# An Antibody Fv Against a Thermicanus DUF1811 Protein

An arginine in the loop at the very start of the target chain sits among acidic and aromatic side chains from both halves of an antibody. It marks one edge of a site that continues across a basic helical surface to strands bearing two tryptophans. The target is a DUF1811 family protein from Thermicanus, possibly one domain of it, and the binder is an Fv.

Target: MQKRFSQYTKEELKEEANRLKEELTKTRAEGEHSRANVLEKRYYLALSYLKDPGEILPGVTYSILGDGRELMVEWIDGVMAWGYLYGDRSGEKVAFPIGQLAPKRTCRHH

Starting design: VH: EVQLVESGGGLVQPGGSLRLSCAASEFTFSDYKMSWVRQAPGKGLEWVSVIFSDGITFYADSVKGRFTISRDNSKNTLYLQMNSLRAEDTGVYYCARGDDMIIDYWGQGTLVTVSS VL: DIQMTQSPSSLSASVGDRVTITCQASQDIDVDLNWYQQKPGKAPKLLIFDFYAPDTGVPSRFSASGSGTDFTFTISSLQPEDIATYYCHQSYKFPLTFGQGTRLEIK

Every structure and binding outcome here comes from computation, and none from measurement. Numbering runs sequentially along each chain rather than following an antibody scheme. Binder residues are marked heavy or light, and unmarked residues are the target's. Each step mutates the incumbent, the best design so far, and is judged against it.

## The helices and Arg4

The first step is light F49I+F51Y+K93L. Light Phe49 lies against Arg4, light Phe51 against Lys41, Arg42 and Leu45, and light Lys93 touches Val94 and forms a salt bridge with Glu92. The combination is predicted to disfavor complex formation strongly. No reliable pose emerges, so the damage cannot be traced to a particular contact.

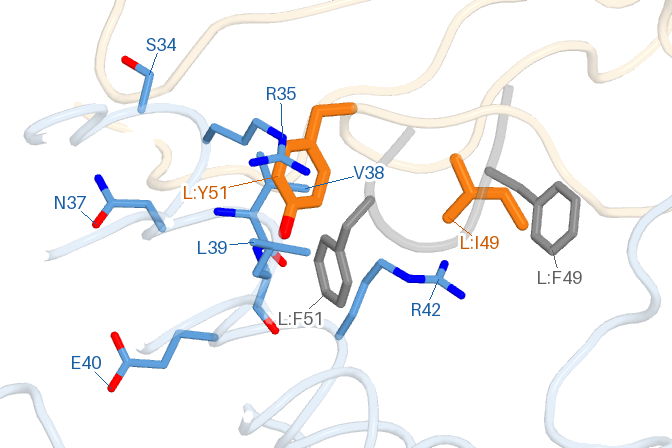
Light F51Y and F49I, overlaid on the earlier pose near Arg35, Val38 and Arg42, with old side chains gray, new ones orange and target residues blue. The close-ups each come from a single predicted structure, whose polar contacts are dashed; the discussion ignores those that don't recur across predictions.

Light V31I+F51A alters two neighbors on the helical surface: light Val31 rests on Val38 and Lys41, and light Phe51 covers Lys41, Arg42 and Leu45. The modelled binder now engages the target far less readily, and its placement is uncertain. Losing the ring may uncover the helix, or isoleucine may crowd it.

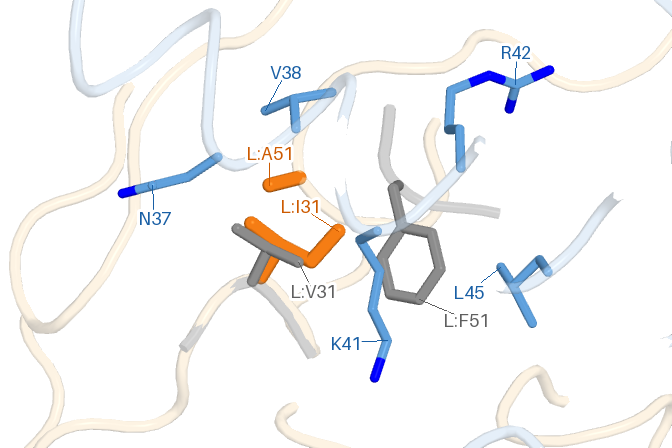
Light V31I and F51A with Val38, Lys41, Arg42 and Leu45.

In heavy D104W+light Y52I, the original aspartate forms a salt bridge with Arg4 and the tyrosine leans on Val38. The prediction flags a large affinity loss, without a dependable pose. Replacing Arg4's acidic partner with a bulky neutral ring is a plausible cause, though the light mutation may contribute.

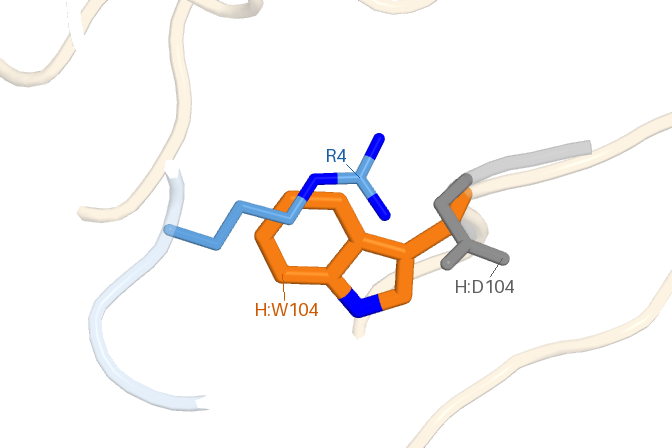
Heavy D104W, overlaid on the earlier pose beside Arg4.

## The strands and the charged rim

Heavy K33R+light Y92F changes a lysine paired with Asp77 and a tyrosine touching Val94. Computed binding rises, and the variant becomes the incumbent. Both contacts persist, so they do not explain the gain. Arginine may meet the carboxylate more favorably, or the ring may sit better without its hydroxyl.

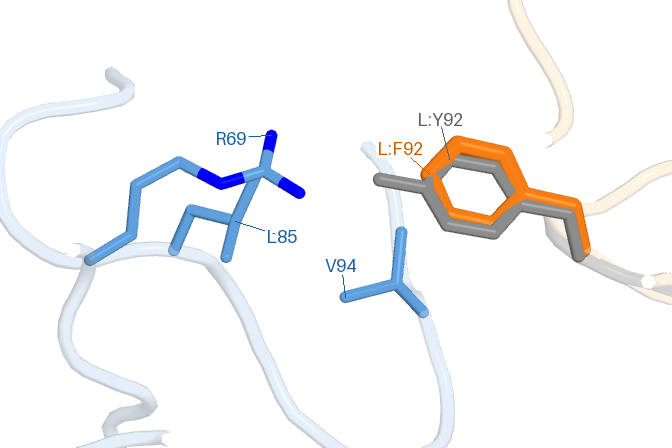
Light Y92F among Arg69, Leu85 and Val94.

Light D30S+K93R acts on two salt bridges, from light Asp30 to Lys41 and from light Lys93 to Glu92. Predicted affinity stays about the same, and the incumbent remains. Serine makes no lasting contact, while arginine keeps Glu92 and Val94 and adds a bridge to Asp88. The loss and gain may cancel.

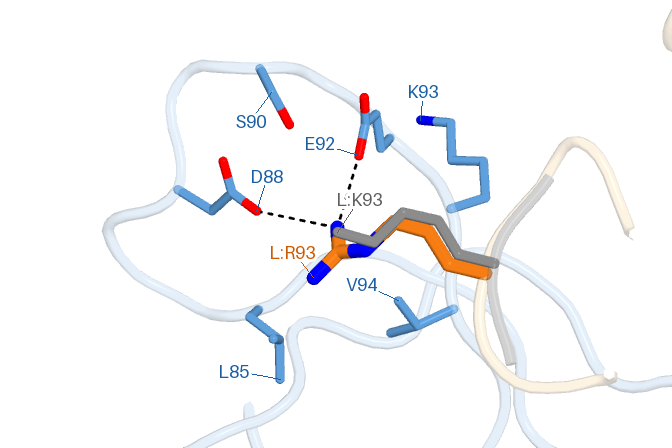
Light K93R with Asp88, Glu92 and Val94.

Next comes light D55S+F94L. Light Asp55 bridges to Arg4 in the starting model but has no steady partner in the incumbent. Light Phe94 touches Trp82 and Lys93, sharing a backbone hydrogen bond with the latter. The pair is expected to leave complex formation essentially unaffected and is not kept. Leucine preserves those contacts and reaches Trp75, suggesting that a ring is optional here.

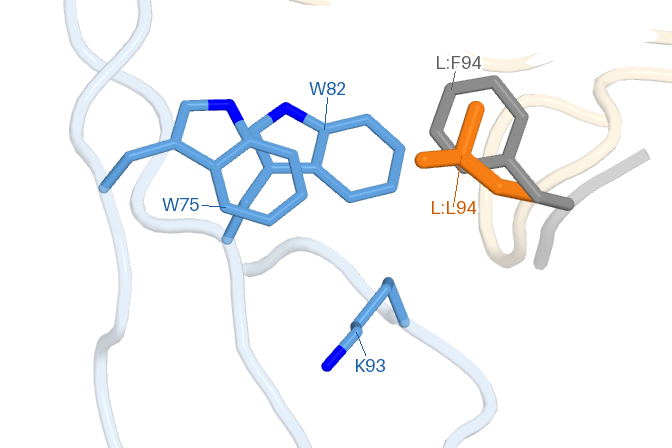
Light F94L against Trp75, Trp82 and Lys93.

Heavy D100Y+light D30E replaces one aspartate hydrogen-bonded to Tyr49 and another paired with Lys41. The variant is predicted to bind much as before, so the incumbent stands. Tyrosine trades the hydrogen bond for packing on Leu45 and Met80. Glutamate bridges Lys41 and Arg69 but approaches Asp67, whose repulsion may offset the extra attraction.

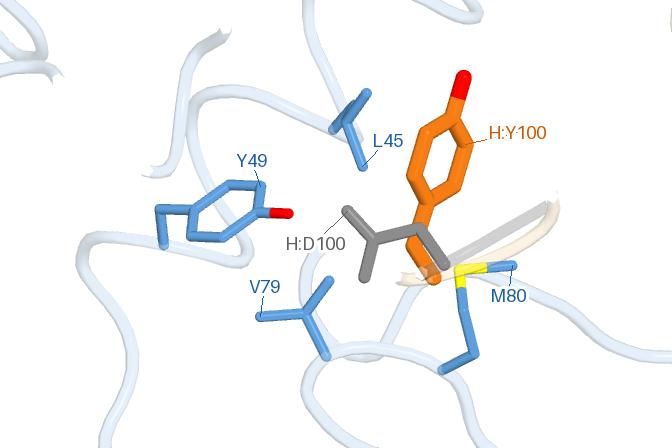
Heavy D100Y with Leu45, Tyr49, Val79 and Met80.

Light Y52S+F94N removes two rings, one on Val38 and the other on Trp82 and Lys93. The models flag little change in affinity, and neither mutation is retained. Serine lets go of Val38, whereas asparagine keeps both neighbors and the backbone bond. That bond needs no particular side chain, which may explain why light position 94 accepts both leucine and asparagine.

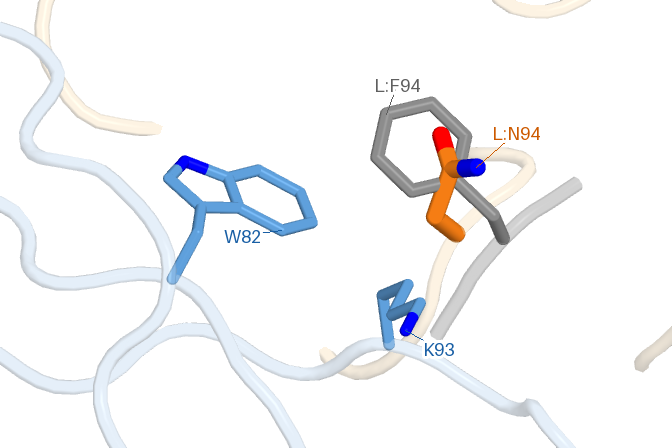
Light F94N beside Trp82 and Lys93.

Heavy I56T+light K93D involves an isoleucine resting on Trp75 and the lysine that contacts Glu92 and Val94. Predicted binding drops steeply, and no pose can be trusted. Aspartate would face Glu92 with a like charge, and threonine would give Trp75 less nonpolar cover. Either could be responsible.

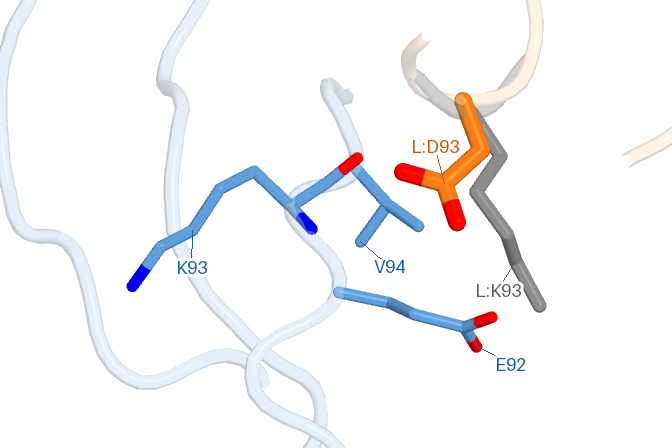
Light K93D, overlaid on the earlier pose near Glu92, Lys93 and Val94.

## CDR-L2 and the amino terminus

Light F49D+P54H changes the framework ring on Arg4 and a proline without a steady target contact. Predicted affinity goes down sharply. Aspartate does form a salt bridge with Arg4, and histidine grazes Gln2, but heavy Arg33 loses its packing on Asp77 and light Phe94 its backbone bond to Lys93. These distant losses suggest a shift of the whole Fv, for which a new ion pair is poor compensation.

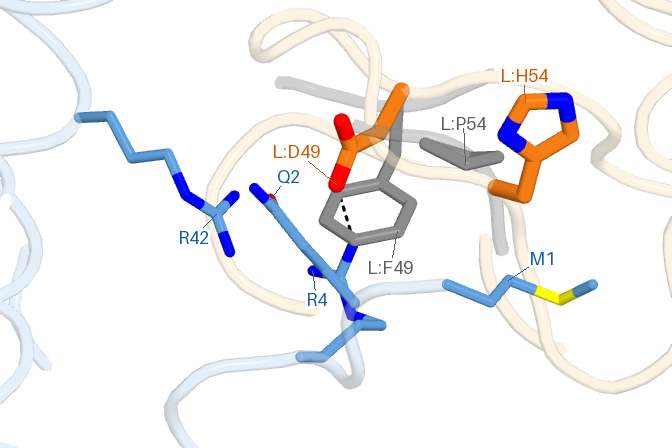
Light F49D and P54H near Met1, Gln2, Arg4 and Arg42.

Light Y52E+P54L revisits that proline along with the tyrosine on Val38. The pair favors complex formation in the prediction and becomes the incumbent. Glutamate still touches Val38, packs against Arg42 and bridges to Arg35, while leucine only brushes Gln2. Heavy Asp100 also gains a hydrogen bond to the Val79 backbone. An acid suits this arginine-rich helix, although its effect is not separated from the leucine's.

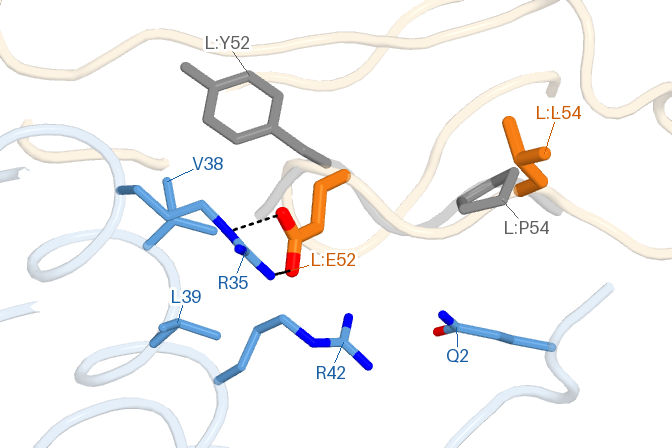
Light Y52E and P54L with Gln2, Arg35, Val38 and Arg42.

## Around Trp75, Val94 and Lys41

In heavy F58L+light D30S, the original phenylalanine spans Trp75 and Lys93, and the aspartate pairs with Lys41. The computed complex now forms less readily. Leucine holds Trp75 but not Lys93, and serine scarcely reaches Lys41. Unlike the earlier D30S variant, this one has no added arginine that might compensate, though the smaller heavy-chain residue could also cost something.

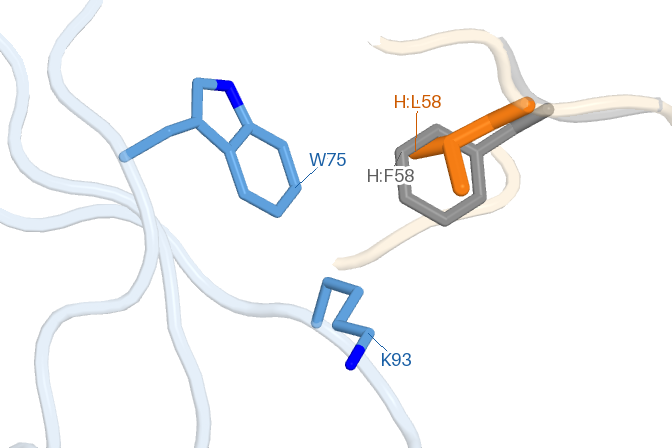
Heavy F58L with Trp75 and Lys93.

Heavy D54S+light K93V changes an aspartate at the fringe of Trp75 and the lysine on Glu92 and Val94. The prediction flags an affinity loss. Serine has no steady partner, and valine touches Glu92 without the salt bridge or the Val94 contact. Heavy Phe52 also slips off Trp82, and heavy Phe58 off Lys93. A short neutral side chain probably serves this acidic edge poorly.

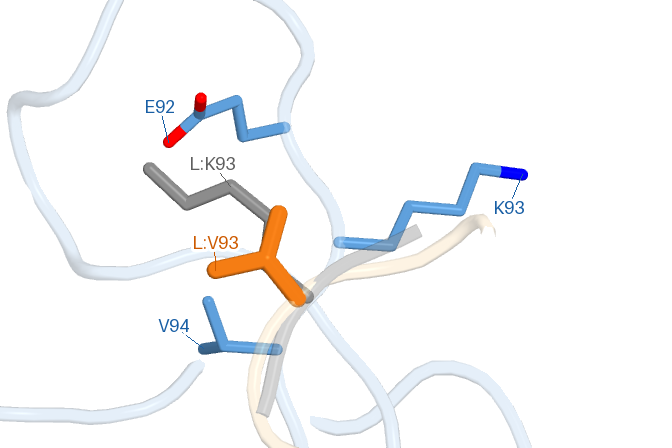
Light K93V near Glu92, Lys93 and Val94.

Heavy F52S+light F92R exchanges two more rings. Heavy Phe52 covers Trp75, Asp77 and Trp82, while light Phe92 now touches Val94 and Phe96 and bonds to Ala95 through the backbone. Modelled binding falls a long way, leaving no credible pose. Serine would likely uncover the tryptophans, and arginine would bring charge to a nonpolar contact near Arg69.

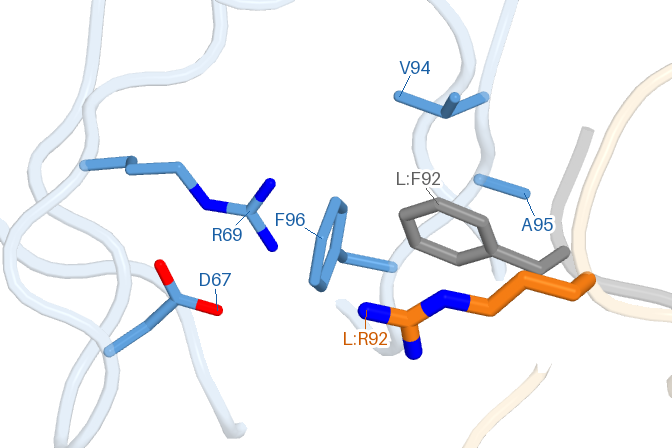
Light F92R with Asp67, Arg69, Val94, Ala95 and Phe96.

Light D30S+V31I+K93R alters the partners of Lys41 and Glu92, plus the valine nestled against Asn37, Val38 and Lys41. Predicted affinity goes down heavily. Arginine keeps the lysine's contacts, but serine gives up the bridge and isoleucine loses Asn37. Light Asp50 trades its Leu45 packing and backbone bond to Arg42 for a salt bridge with that arginine. D30S+K93R was neutral on an earlier incumbent, so suspicion falls on isoleucine's added bulk, without proof.

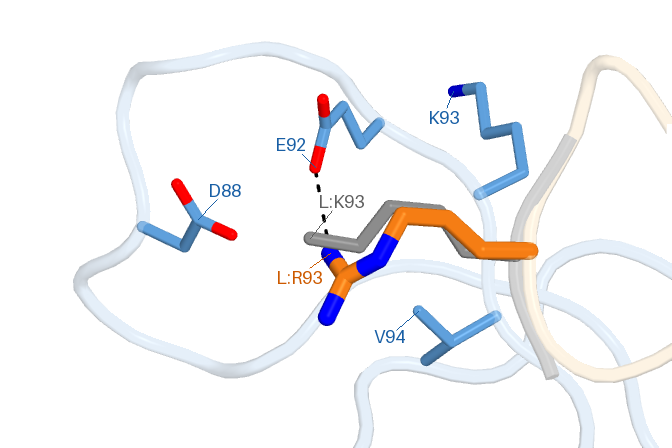
Light K93R with Asp88, Glu92, Lys93 and Val94.

## The CDR3 loops and CDR-L1

Heavy M101L+light S91G+K93R changes a methionine on Met80, a serine grazing Trp82, and the lysine on Glu92 and Val94. The trio is predicted to favor complex formation and takes over as incumbent. Leucine spans Leu45 and Met80, glycine still grazes Trp82, and light Phe92 moves from Val94 to Met80. Arginine touches Glu92 and Val94 but makes no salt bridge and lies near Arg69. Better nonpolar packing is a reasonable explanation, though no mutation is isolated.

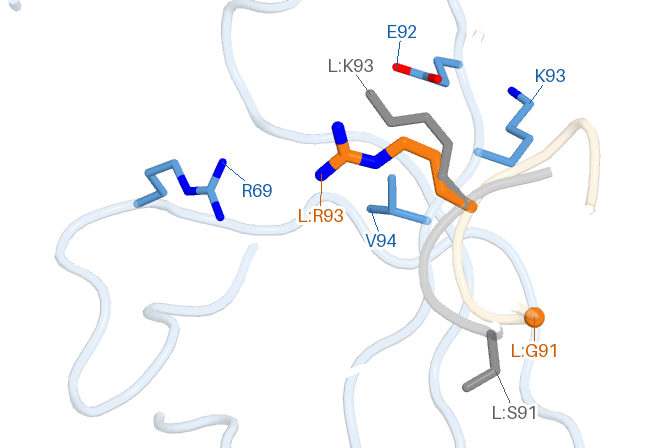
Light K93R and S91G near Arg69, Glu92 and Val94.

Light L54A+R93K shortens a leucine whose backbone now bonds to Gln2 and reverts the arginine beside Glu92 and Val94. The binder is expected to engage its target less readily. Lysine restores the Glu92 bridge, but alanine merely skims Gln2, and bridges from light Glu52 to Arg42 and light Asp55 to Arg4 disappear. Leucine may help hold CDR-L2 in position, although the reversion could matter too.

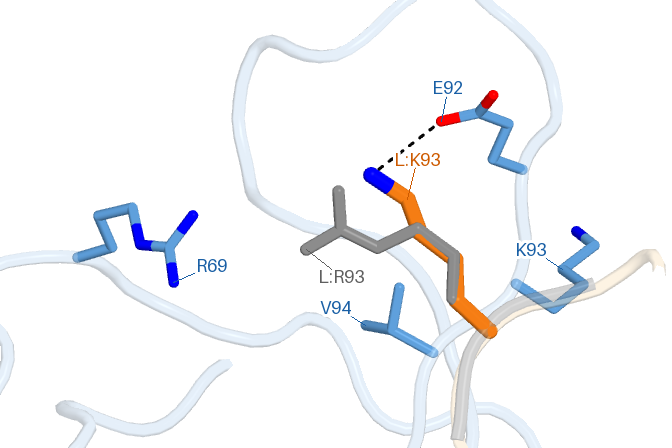
Light R93K with Arg69, Glu92, Lys93 and Val94.

Heavy F58H+light D30Y replaces the ring on Trp75 and Lys93 and the acid paired with Lys41. The models flag no appreciable change in affinity, and the incumbent stays. Histidine retains only Trp75. Tyrosine packs on Asn37 and Lys41 and hydrogen-bonds to Asn37 and Glu40, perhaps making up for the lost salt bridge.

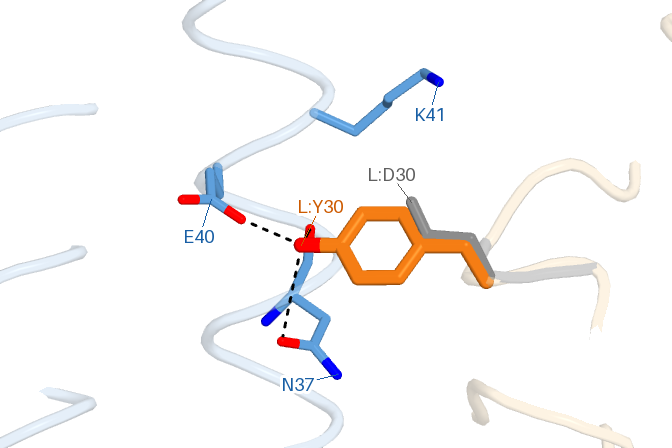
Light D30Y with Asn37, Glu40 and Lys41.

## The assembled interface

The best design carries heavy K33R+M101L and light Y52E+P54L+S91G+Y92F+K93R. It has a confidently modelled interface and is predicted to bind far better than the start.

Final design: VH: EVQLVESGGGLVQPGGSLRLSCAASEFTFSDYRMSWVRQAPGKGLEWVSVIFSDGITFYADSVKGRFTISRDNSKNTLYLQMNSLRAEDTGVYYCARGDDLIIDYWGQGTLVTVSS VL: DIQMTQSPSSLSASVGDRVTITCQASQDIDVDLNWYQQKPGKAPKLLIFDFEALDTGVPSRFSASGSGTDFTFTISSLQPEDIATYYCHQGFRFPLTFGQGTRLEIK

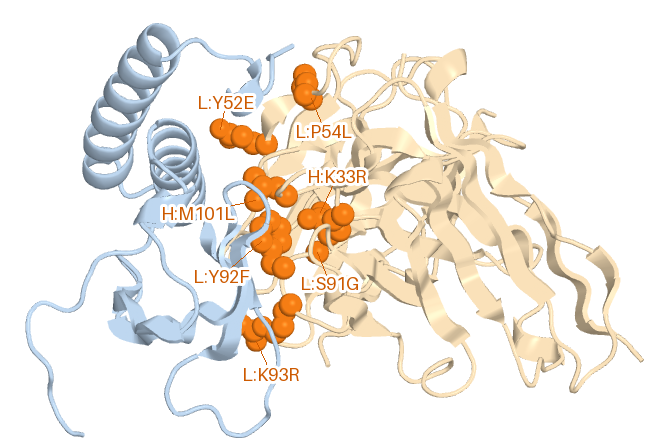
The final complex, with the target pale blue, the binder pale orange and side chains that differ from the start as orange spheres.

The predictions favor acids facing the target's basic residues. Heavy Asp99, heavy Asp104 and light Asp55 surround Arg4, with light Phe49 supplying an aromatic face. Light Glu52 meets Arg35 and Arg42, and light Asp30 and Asp32 meet Lys41. Between these charges, they favor a compact light Val31 and a ring at light position 51, with light Leu54 alongside Gln2.

Across the strands, they favor nonpolar cover: heavy Phe52, Ile56 and Phe58 around Trp75 and Trp82, heavy Leu101 over Leu45 and Met80, and light Phe92 on Met80. Long basic side chains suit heavy position 33 opposite Asp77 and light position 93 beside Glu92. Light position 94, which bonds through its backbone, appears tolerant, as does heavy position 100.

Since the mutations always come in groups, the cautions are inferences. The predictions argue against acidic or neutral aliphatic residues at light 93, enlarging light Val31, replacing heavy Asp104 with a bulky neutral residue, and removing the rings at heavy 52 or light 49, 51 and 92. They also warn against pursuing a single salt bridge at the expense of the surrounding fit.